The target is an SCP2 domain-containing protein from Bacillales.

Target sequence, possibly one domain of the protein: MRFARPSTEEVFAMIDAALKHDPAAAKGKEGVYQFDLQGEDGGIFQMIIDENGGRAVKGAEKEPNVILILEADHFKDLVAKELNPTVAFMSGKLKIKGNMGLALKLQTLLNSVNF

Starting nanobody (VHH), numbered sequentially along the chain: QVQLVETGGGLVQPGGSLRLSCTASGFTSNLKLMRWVRQAPGKGLEWLSGILIKNGITTYADSVKGRFTISRDNAKNTLYLQMNSLQPDDTAVYFCAAHRSKYSGGGGPDDPREYWGQGTQVTVSS

In silico complex, binder last:
């Protein structure tokens, strides 16, 4: 009965729905954000943001501008606002490859998803 | 302390419809997400649908898109799952689950982050 939190696929379905619900929240954050989620319930996911809004998908649909590498459980903590992104980066829980400017915008973008 | 009670399960023929209800009681003001999950005989848990309480955004597993509809009556703290075009492989115990924020005002550090009902049986058979 007993997984305490939604699966990673569920979380990305919610992110996709939130981006489609409020396209304006993604303004100024255009890019392809890839999430390389490690460990149990991990996988590759992307947020794809353009001038018309955003969407989230399972897999690597487009060439990423930035890649975020972290455990799936830590990602869920970030989305739930239970882990600070700066602390995650400083502690090594979050590794970032590529466009660091986009990585900094991600926190604001994920705030629009209200877990 | 939140209690969830599912109702509306039963026996239905293939192609039929059922509407499940889940009533939340207790300290419900801190809930963020409600979900429907099912467990078929001999299988693990399968997530079906969810709704974010604050903004009403809904999500669905691919297996039920187009057949199942989640909705919520905020005034009654009741979550619904409308199930259409039911097939024998939809036979399962259906659970309602609710999730709260970590730092809600009414819950202490030891309160559960997640609440589950006891489930309601849905059987799809000729």
């Amino acid at each position: 009965m007993r997984f305490a939190r939604p699966s990673t696929e569920e979380v990305f379905a919610m992110i996709d729905a939130a981006l489609k619900h409020d396209p304006a929240a993604a303004k100024g954050k255009e890019g392809v954000y890839q999430f390389d989620l490690q460990g149990e319930d991990g996988g590759i996911f992307q947020m794809i943001i353009d001038e018309n809004g955003g969407r989230a998908v399972k897999g690597a649909e487009k060439e990423p501008n930035v890649i975020l590498i972290l455990e799936a459980d830590h990602f869920k903590d970030l989305v739930a606002k239970e882990l600070n992104p700066t602390v995650a980066f400083m502690s090594g829980k979050l590794k970032i490859k590529g466009n660091m400017g986009l990585a900094l915008k991600l926190q604001t973008l994920l705030n629009s998803v209200n877990f | 302390q939140v209690q969830l009670v599912e109702t509306g399960g039963g026996l239905v023929q293939p192609g039929g419809s059922l509407r499940l209800s889940c009533t939340a009681s207790g300290f419900t003001s801190n809930l963020k997400l409600m979900r429907w999950v099912r467990q078929a005989p001999g299988k693990g848990l399968e997530w079906l649908s969810g709704i974010l309480i604050k903004n009403g955004i809904t999500t669905y597993a691919d297996s039920v898109k187009g057949r199942f509809t989640i909705s919520r009556d905020n005034a009654k703290n009741t979550l619904y799952l409308q199930m259409n075009s039911l097939q024998p492989d939809d036979t399962a115990v259906y659970f309602c689950a609710a999730h709260r924020s970590k730092y809600s005002g009414g819950g202490g550090p030891d309160d559960p982050r997640e609440y589950w009902g006891q489930g309601t049986q849905v059987t799809v058979s000729s």

All structures here are computed, and each mutation's effect is inferred from the predicted interface rather than measured.

What does L52N/I57L, in CDR2, do to the starting nanobody? Computed binding goes down. In the parent, I57 rests against target A17, A18 and H21, while L52 grazes target M14 and N114. The variant cannot be placed reliably on the target, so its contacts offer no explanation. The parent stays.

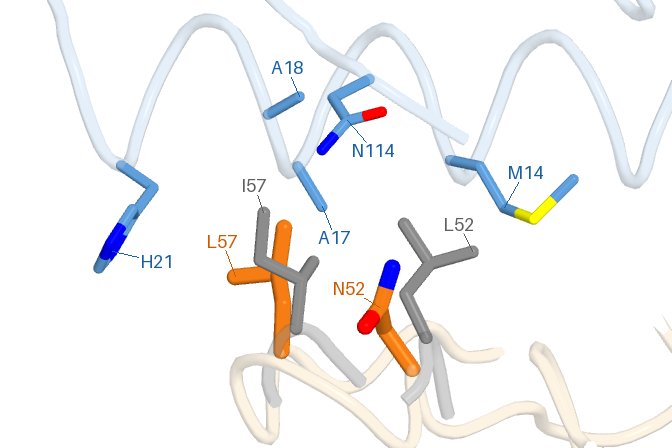
L52N/I57L beside target M14, A17, A18, H21 and N114, with old side chains gray, new ones orange and target residues blue. Throughout, dashed lines are the polar contacts of just the one model drawn; some don't hold up in repeat predictions, and the text doesn't count them.

How does I57N fare alone? It brings a large predicted loss and leaves the binding arrangement uncertain. Asparagine is probably too polar to replace isoleucine against the helical patch of target A17, A18 and H21.

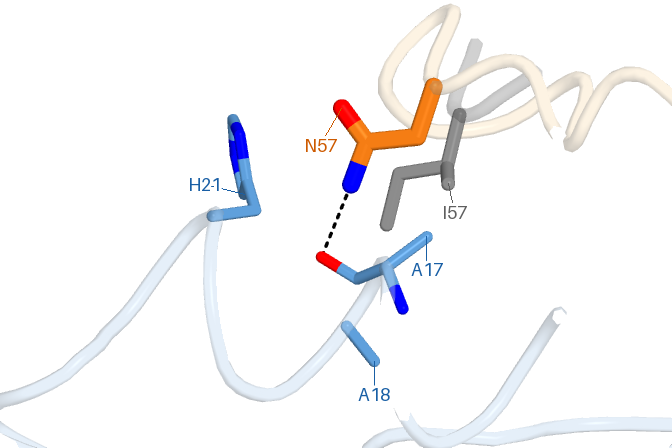
I57N with target A17, A18 and H21.

What follows from I57L/H99Y/S101P/E114D? The modelled interface improves, and this becomes the parent. L57 keeps the isoleucine's contacts. In CDR3, Y99 packs against target R5 and P6, where histidine only brushed A4 and P6, and P101 gains a light touch on target A80 and E82. D114 gives up the glutamate's hydrogen bond to the target A4 backbone, while framework W47 adds contact with target A13. Fuller packing may explain the gain, but no single mutation can be credited.

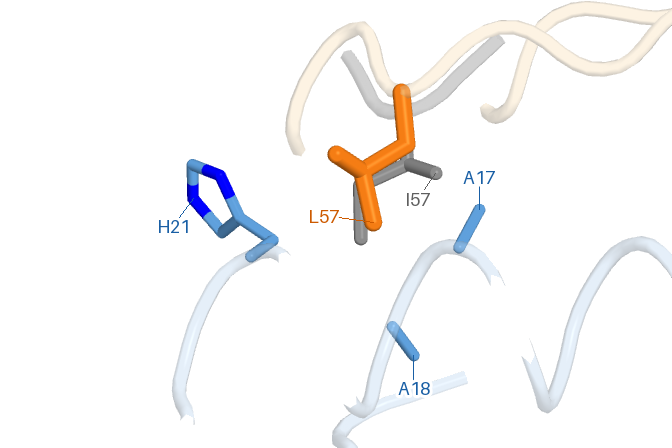
I57L with target A17, A18 and H21.

Does P109S, in CDR3, make a difference? Computed binding is essentially unchanged. Neither residue has a lasting contact with the target, and P109 is retained.

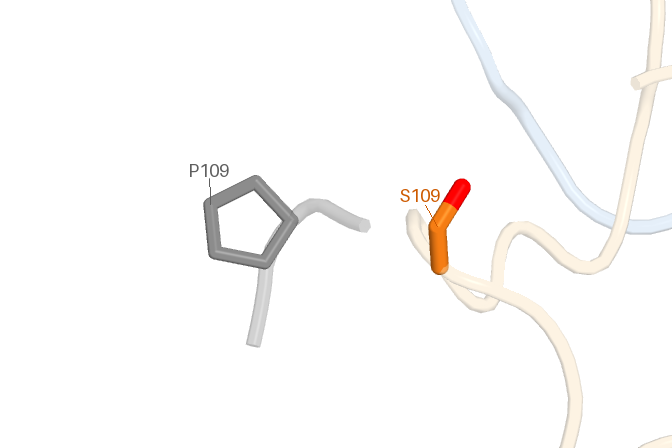
P109S, with the old binder overlaid on the new model and no target residue near enough to draw.

What happens with N55Y/T59L/P109G/P112W? The modelled interface deteriorates sharply. The parent's T59 lies against target A13 and M14, its N55 skims target N114, and neither proline makes steady contact. With no dependable model of the variant complex, disturbed CDR2 packing cannot be told apart from a change in CDR3 shape.

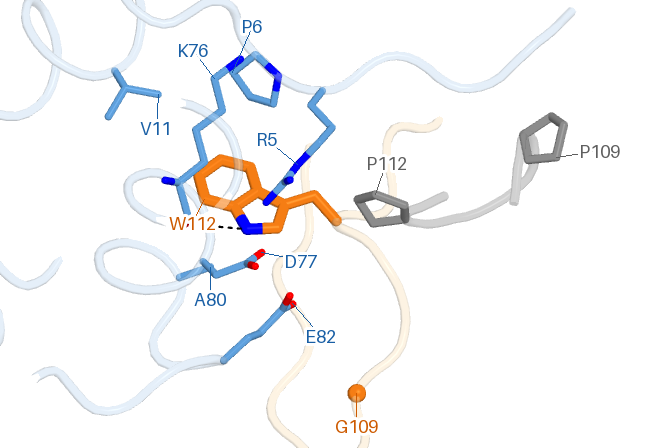
P112W and P109G with target R5, P6, V11, K76, D77, A80 and E82.

How does the design respond to Y103K in CDR3? The prediction stays about level, and the parent is kept. The tyrosine only grazes target E82, and the lysine, despite its complementary charge, finds no steady partner.

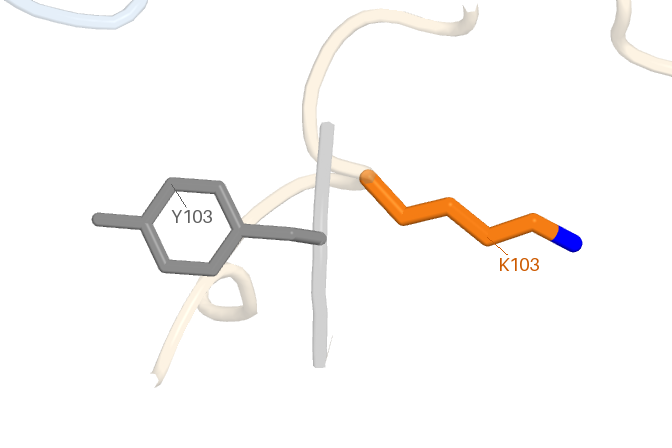
Y103K, with the old binder overlaid on the new model and no target residue within drawing range.

What is the effect of Y99T? Computed binding goes down steeply, and the variant has no reliable placement. Threonine is presumably too short to replace the aromatic ring lying against target R5 and P6.

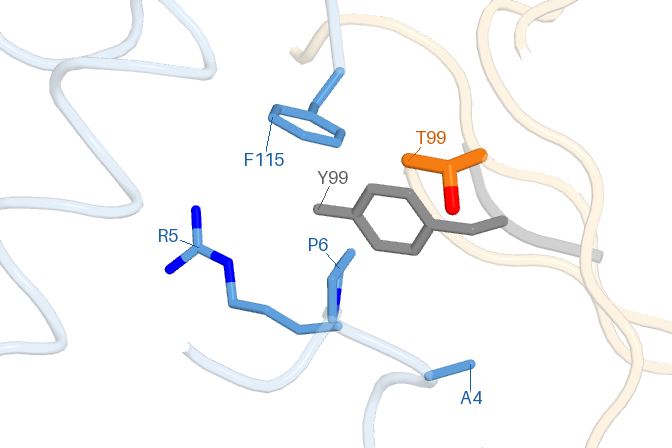
Y99T with target A4, R5, P6 and F115.

Where does L57Y/P101I lead? This step is expected to hurt. Tyrosine may fit poorly where leucine meets target A17, A18 and H21, or losing the proline near target A80 and E82 may loosen CDR3. The new complex is too uncertain to settle which.

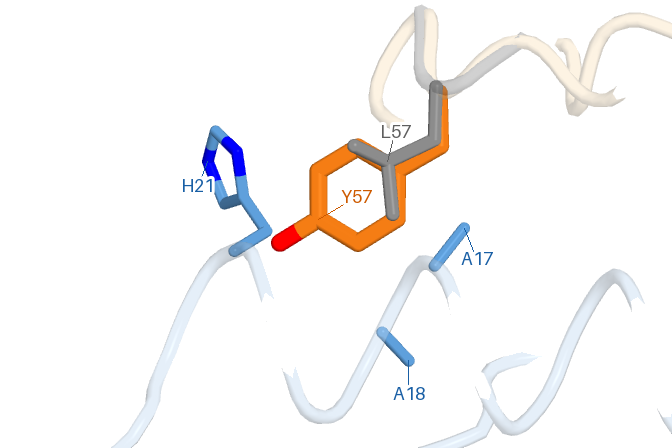
L57Y with target A17, A18 and H21.

What comes of N30G/K102R? There is a predicted gain, and both mutations are carried forward. Binder position 30, in CDR1, has no steady contact before or after. Where K102 merely brushed target E82, R102 packs against it and forms a hydrogen bond through its own backbone. Binder R113 also gains contact with target R5. The contacts point to K102R, though this step does not isolate it.

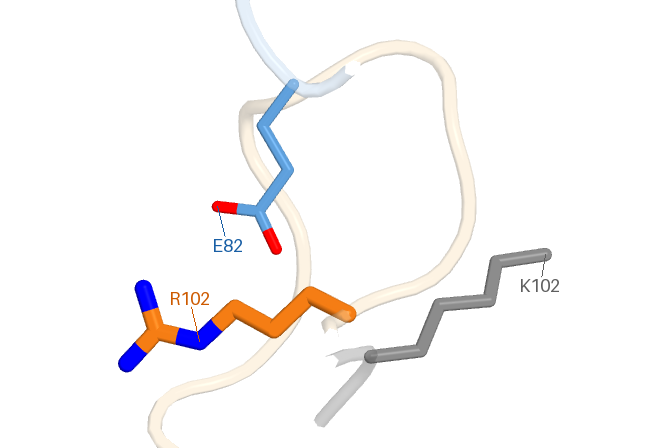
K102R with target E82.

How does L57H/T59N/Y99L/D114E compare with the new parent? The predicted loss is large. The parent's L57 and T59 cover the target helix from A13 to H21, while its Y99 meets target P6 and its D114 meets target A4 and R5. Both patches change at once, and no trustworthy arrangement emerges to show which matters more.

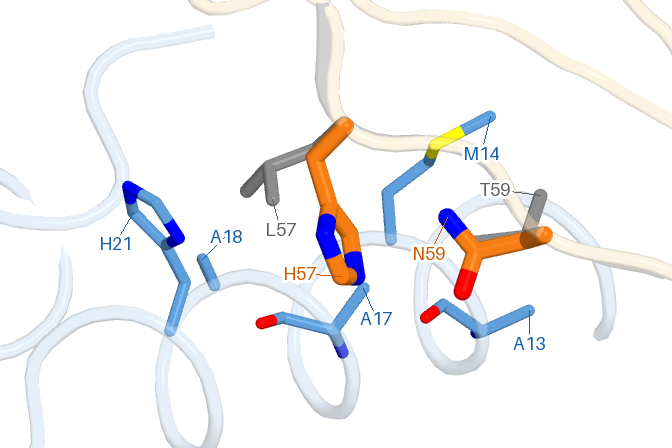
L57H and T59N with target A13, M14, A17, A18 and H21, the variant overlaid on the earlier design's model.

What about Y103G/D110N, both in CDR3? Computed binding goes up, making this the parent. Neither position holds the target before or after, but binder D114 gains a backbone-to-backbone hydrogen bond with target A4. The benefit may be indirect, through how the loop settles.

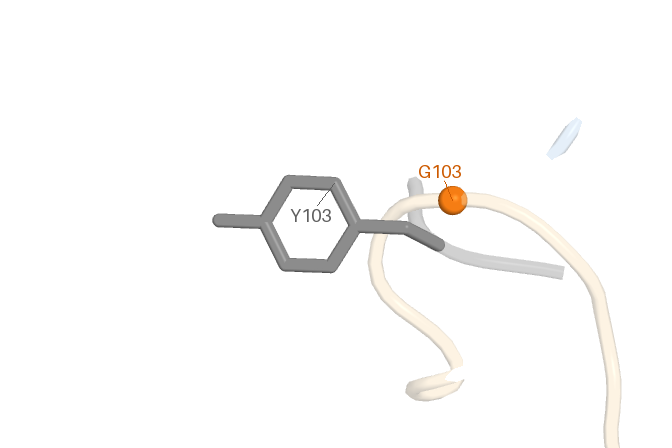
Y103G, with no target residue close enough to draw.

What does Y99W do? It is expected to hurt badly. Tyrosine contacts target P6 and F115 in this parent, and tryptophan reaches R5 and A80 as well, yet binder R113 loses its salt bridge to target D77. The larger ring may disturb its neighbors. Together with Y99T, this suggests a site sensitive to both too much and too little bulk.

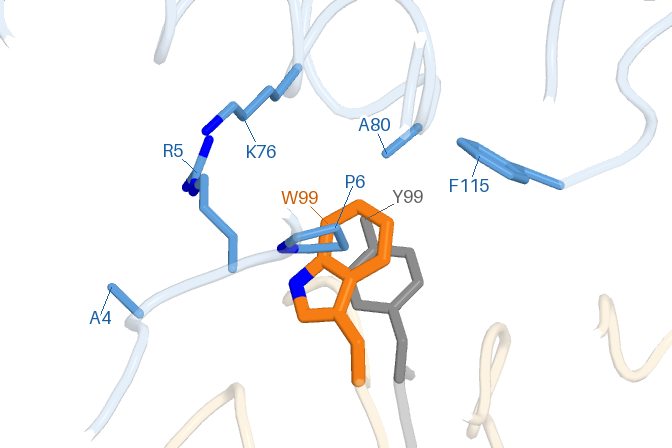
Y99W with target A4, R5, P6, K76, A80 and F115.

How does L57I/Y99F/R113S/D114G turn out? The modelled interface deteriorates greatly. I57 keeps the helix contacts and F99 packs against target R5 and P6. However, S113 cannot replace the arginine's salt bridges to target D77 and E82, and G114 only skims target F3 and A4, losing the backbone hydrogen bond. These last two mutations are plausible causes, though neither is tested alone.

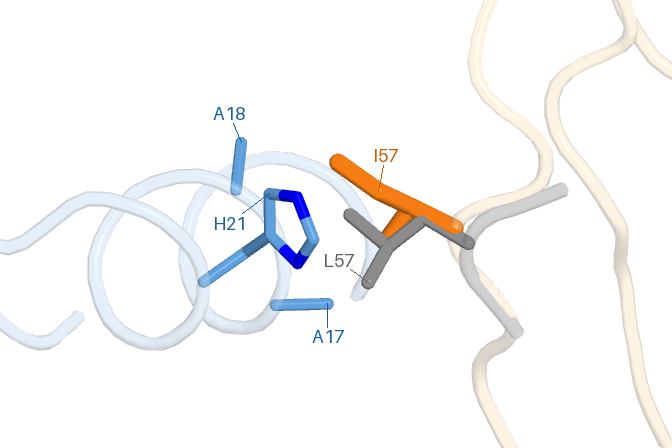
L57I with target A17, A18 and H21.

What results from S104G/D114E? Computed binding goes far down. G104 drops a faint contact with target K81. E114 hydrogen bonds to the target R5 backbone but loses the aspartate's packing and backbone bond with A4. The longer side chain may shift the binder backbone in this parent, although the glycine could also contribute.

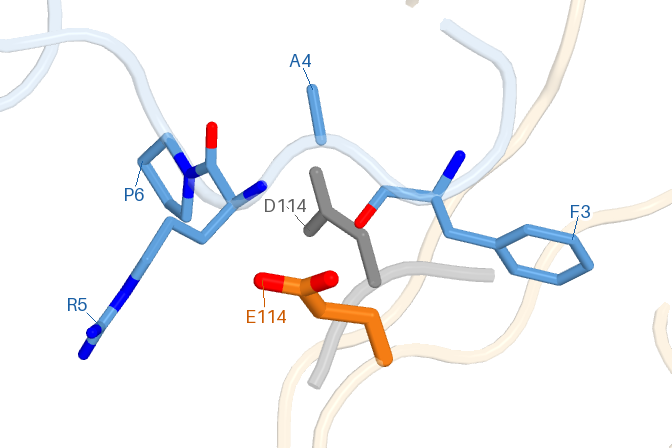
D114E with target F3, A4, R5 and P6.

And Y99V/D114Q? The result is a large predicted loss. V99 scarcely reaches target P6, and Q114, like glutamate, trades the bond with target A4 for one with R5. Binder L33 also loses its packing against target P6, and R113 its packing against target R5. Added contact between R102 and target E82 apparently cannot compensate.

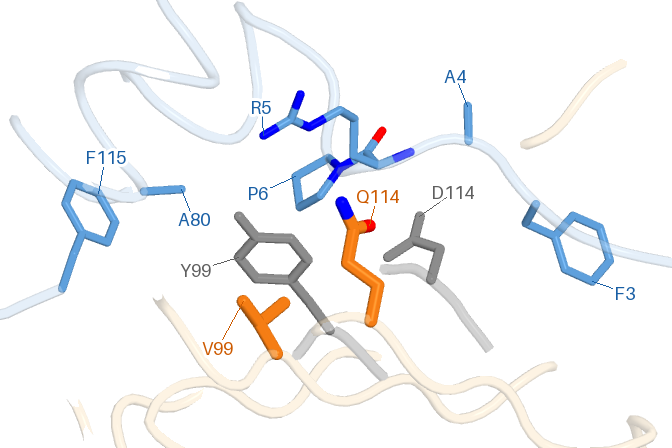
D114Q and Y99V with target F3, A4, R5, P6, A80 and F115.

What happens when R102K restores the lysine alone? The modelled interface deteriorates, so arginine stays. Lysine keeps the backbone hydrogen bond to target E82 and even adds packing there, so the contacts do not explain the preference.

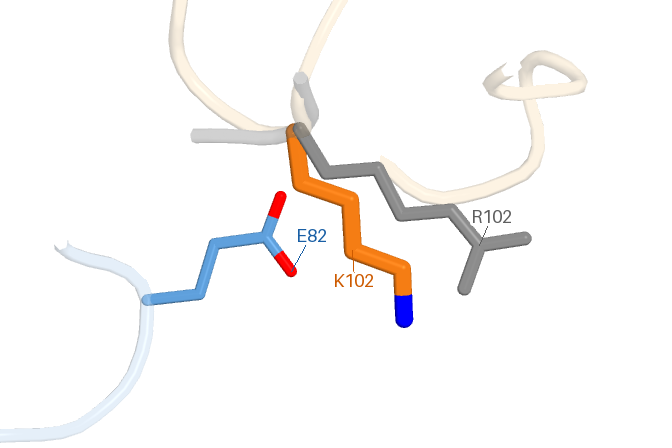
R102K with target E82.

How does L52N fare alone in this parent? It is expected to help, and is carried forward. Leucine packed against target M14 and F115, whereas asparagine keeps M14 and hydrogen bonds to the target N114 backbone, which plausibly suits its amide. Binder L33 shifts from target M14 to F115, while framework L45 gains packing and W116 a hydrogen bond with target F3. The design now holds both mutations that lowered computed binding in the first step, so their effect appears to depend on the surrounding sequence.

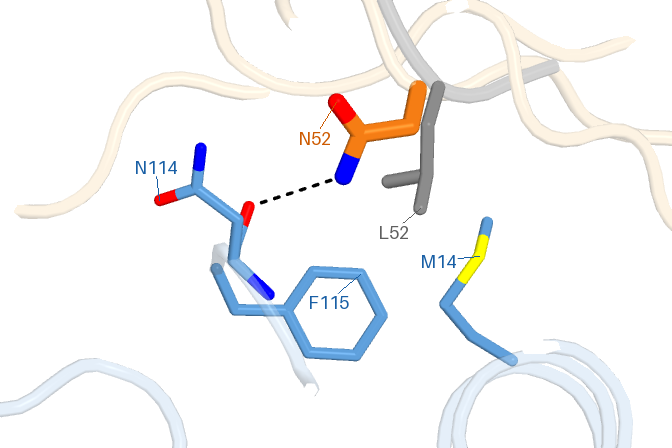
L52N with target M14, N114 and F115.

What does L57N/T58N/R102Y/R113P bring? Computed binding falls sharply, with no reliable placement for the variant. The parent's T58 only brushes target A17, but its L57 covers the helix, R102 bonds to target E82, and R113 pairs with target D77 and E82. Losing nonpolar packing and salt bridges together probably costs a great deal, and proline may also distort CDR3.

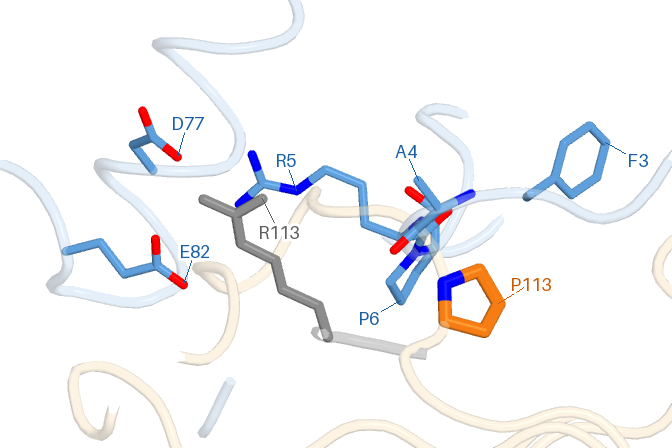
R113P with target F3, A4, R5, P6, D77 and E82, the variant overlaid on the earlier design's model.

The best design overall carries N30G/L52N/I57L/H99Y/S101P/K102R/Y103G/D110N/E114D, a large predicted gain over the start.

Final sequence: QVQLVETGGGLVQPGGSLRLSCTASGFTSGLKLMRWVRQAPGKGLEWLSGINIKNGLTTYADSVKGRFTISRDNAKNTLYLQMNSLQPDDTAVYFCAAYRPRGSGGGGPNDPRDYWGQGTQVTVSS

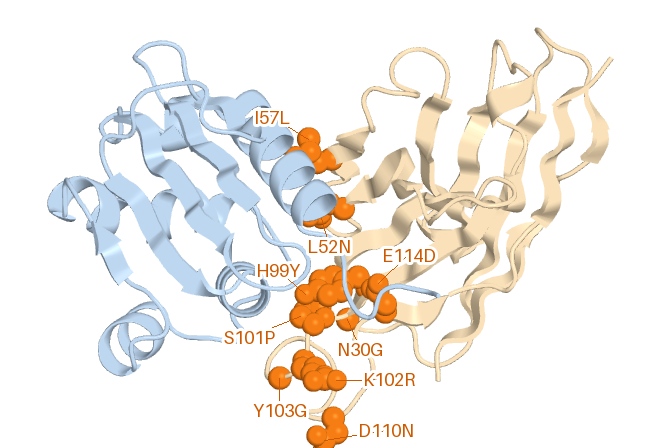
The whole final complex, with the target pale blue, the binder pale orange and side chains that differ from the start as orange spheres.

Against the target helix bearing A13, M14, A17, A18 and H21, the predictions favor an aliphatic side chain, leucine or isoleucine, at binder position 57, with T59 retained alongside. In the final sequence context, they also favor asparagine at 52, which reaches the target N114 backbone. In CDR3, they favor tyrosine at 99 against target P6, arginine at 102 beside target E82, arginine at 113 pairing with target D77 and E82, and a short aspartate at 114 along target A4 and R5.

Unmutated binder residues complete the modelled interface: K32 and L33 meet target F115, R35 forms a salt bridge with target E10, W47 covers target E9, E10 and A13, and L45, F95 and W116 lie against the target's N-terminal segment.

The clearest things to avoid, by these predictions, are asparagine at binder position 57, threonine or tryptophan at 99, and lysine at 102. Replacing T59, R113 or D114 also looks risky, although that evidence comes only from combined mutations. Extra contacts alone do not guarantee a predicted gain, especially when an existing salt bridge is lost.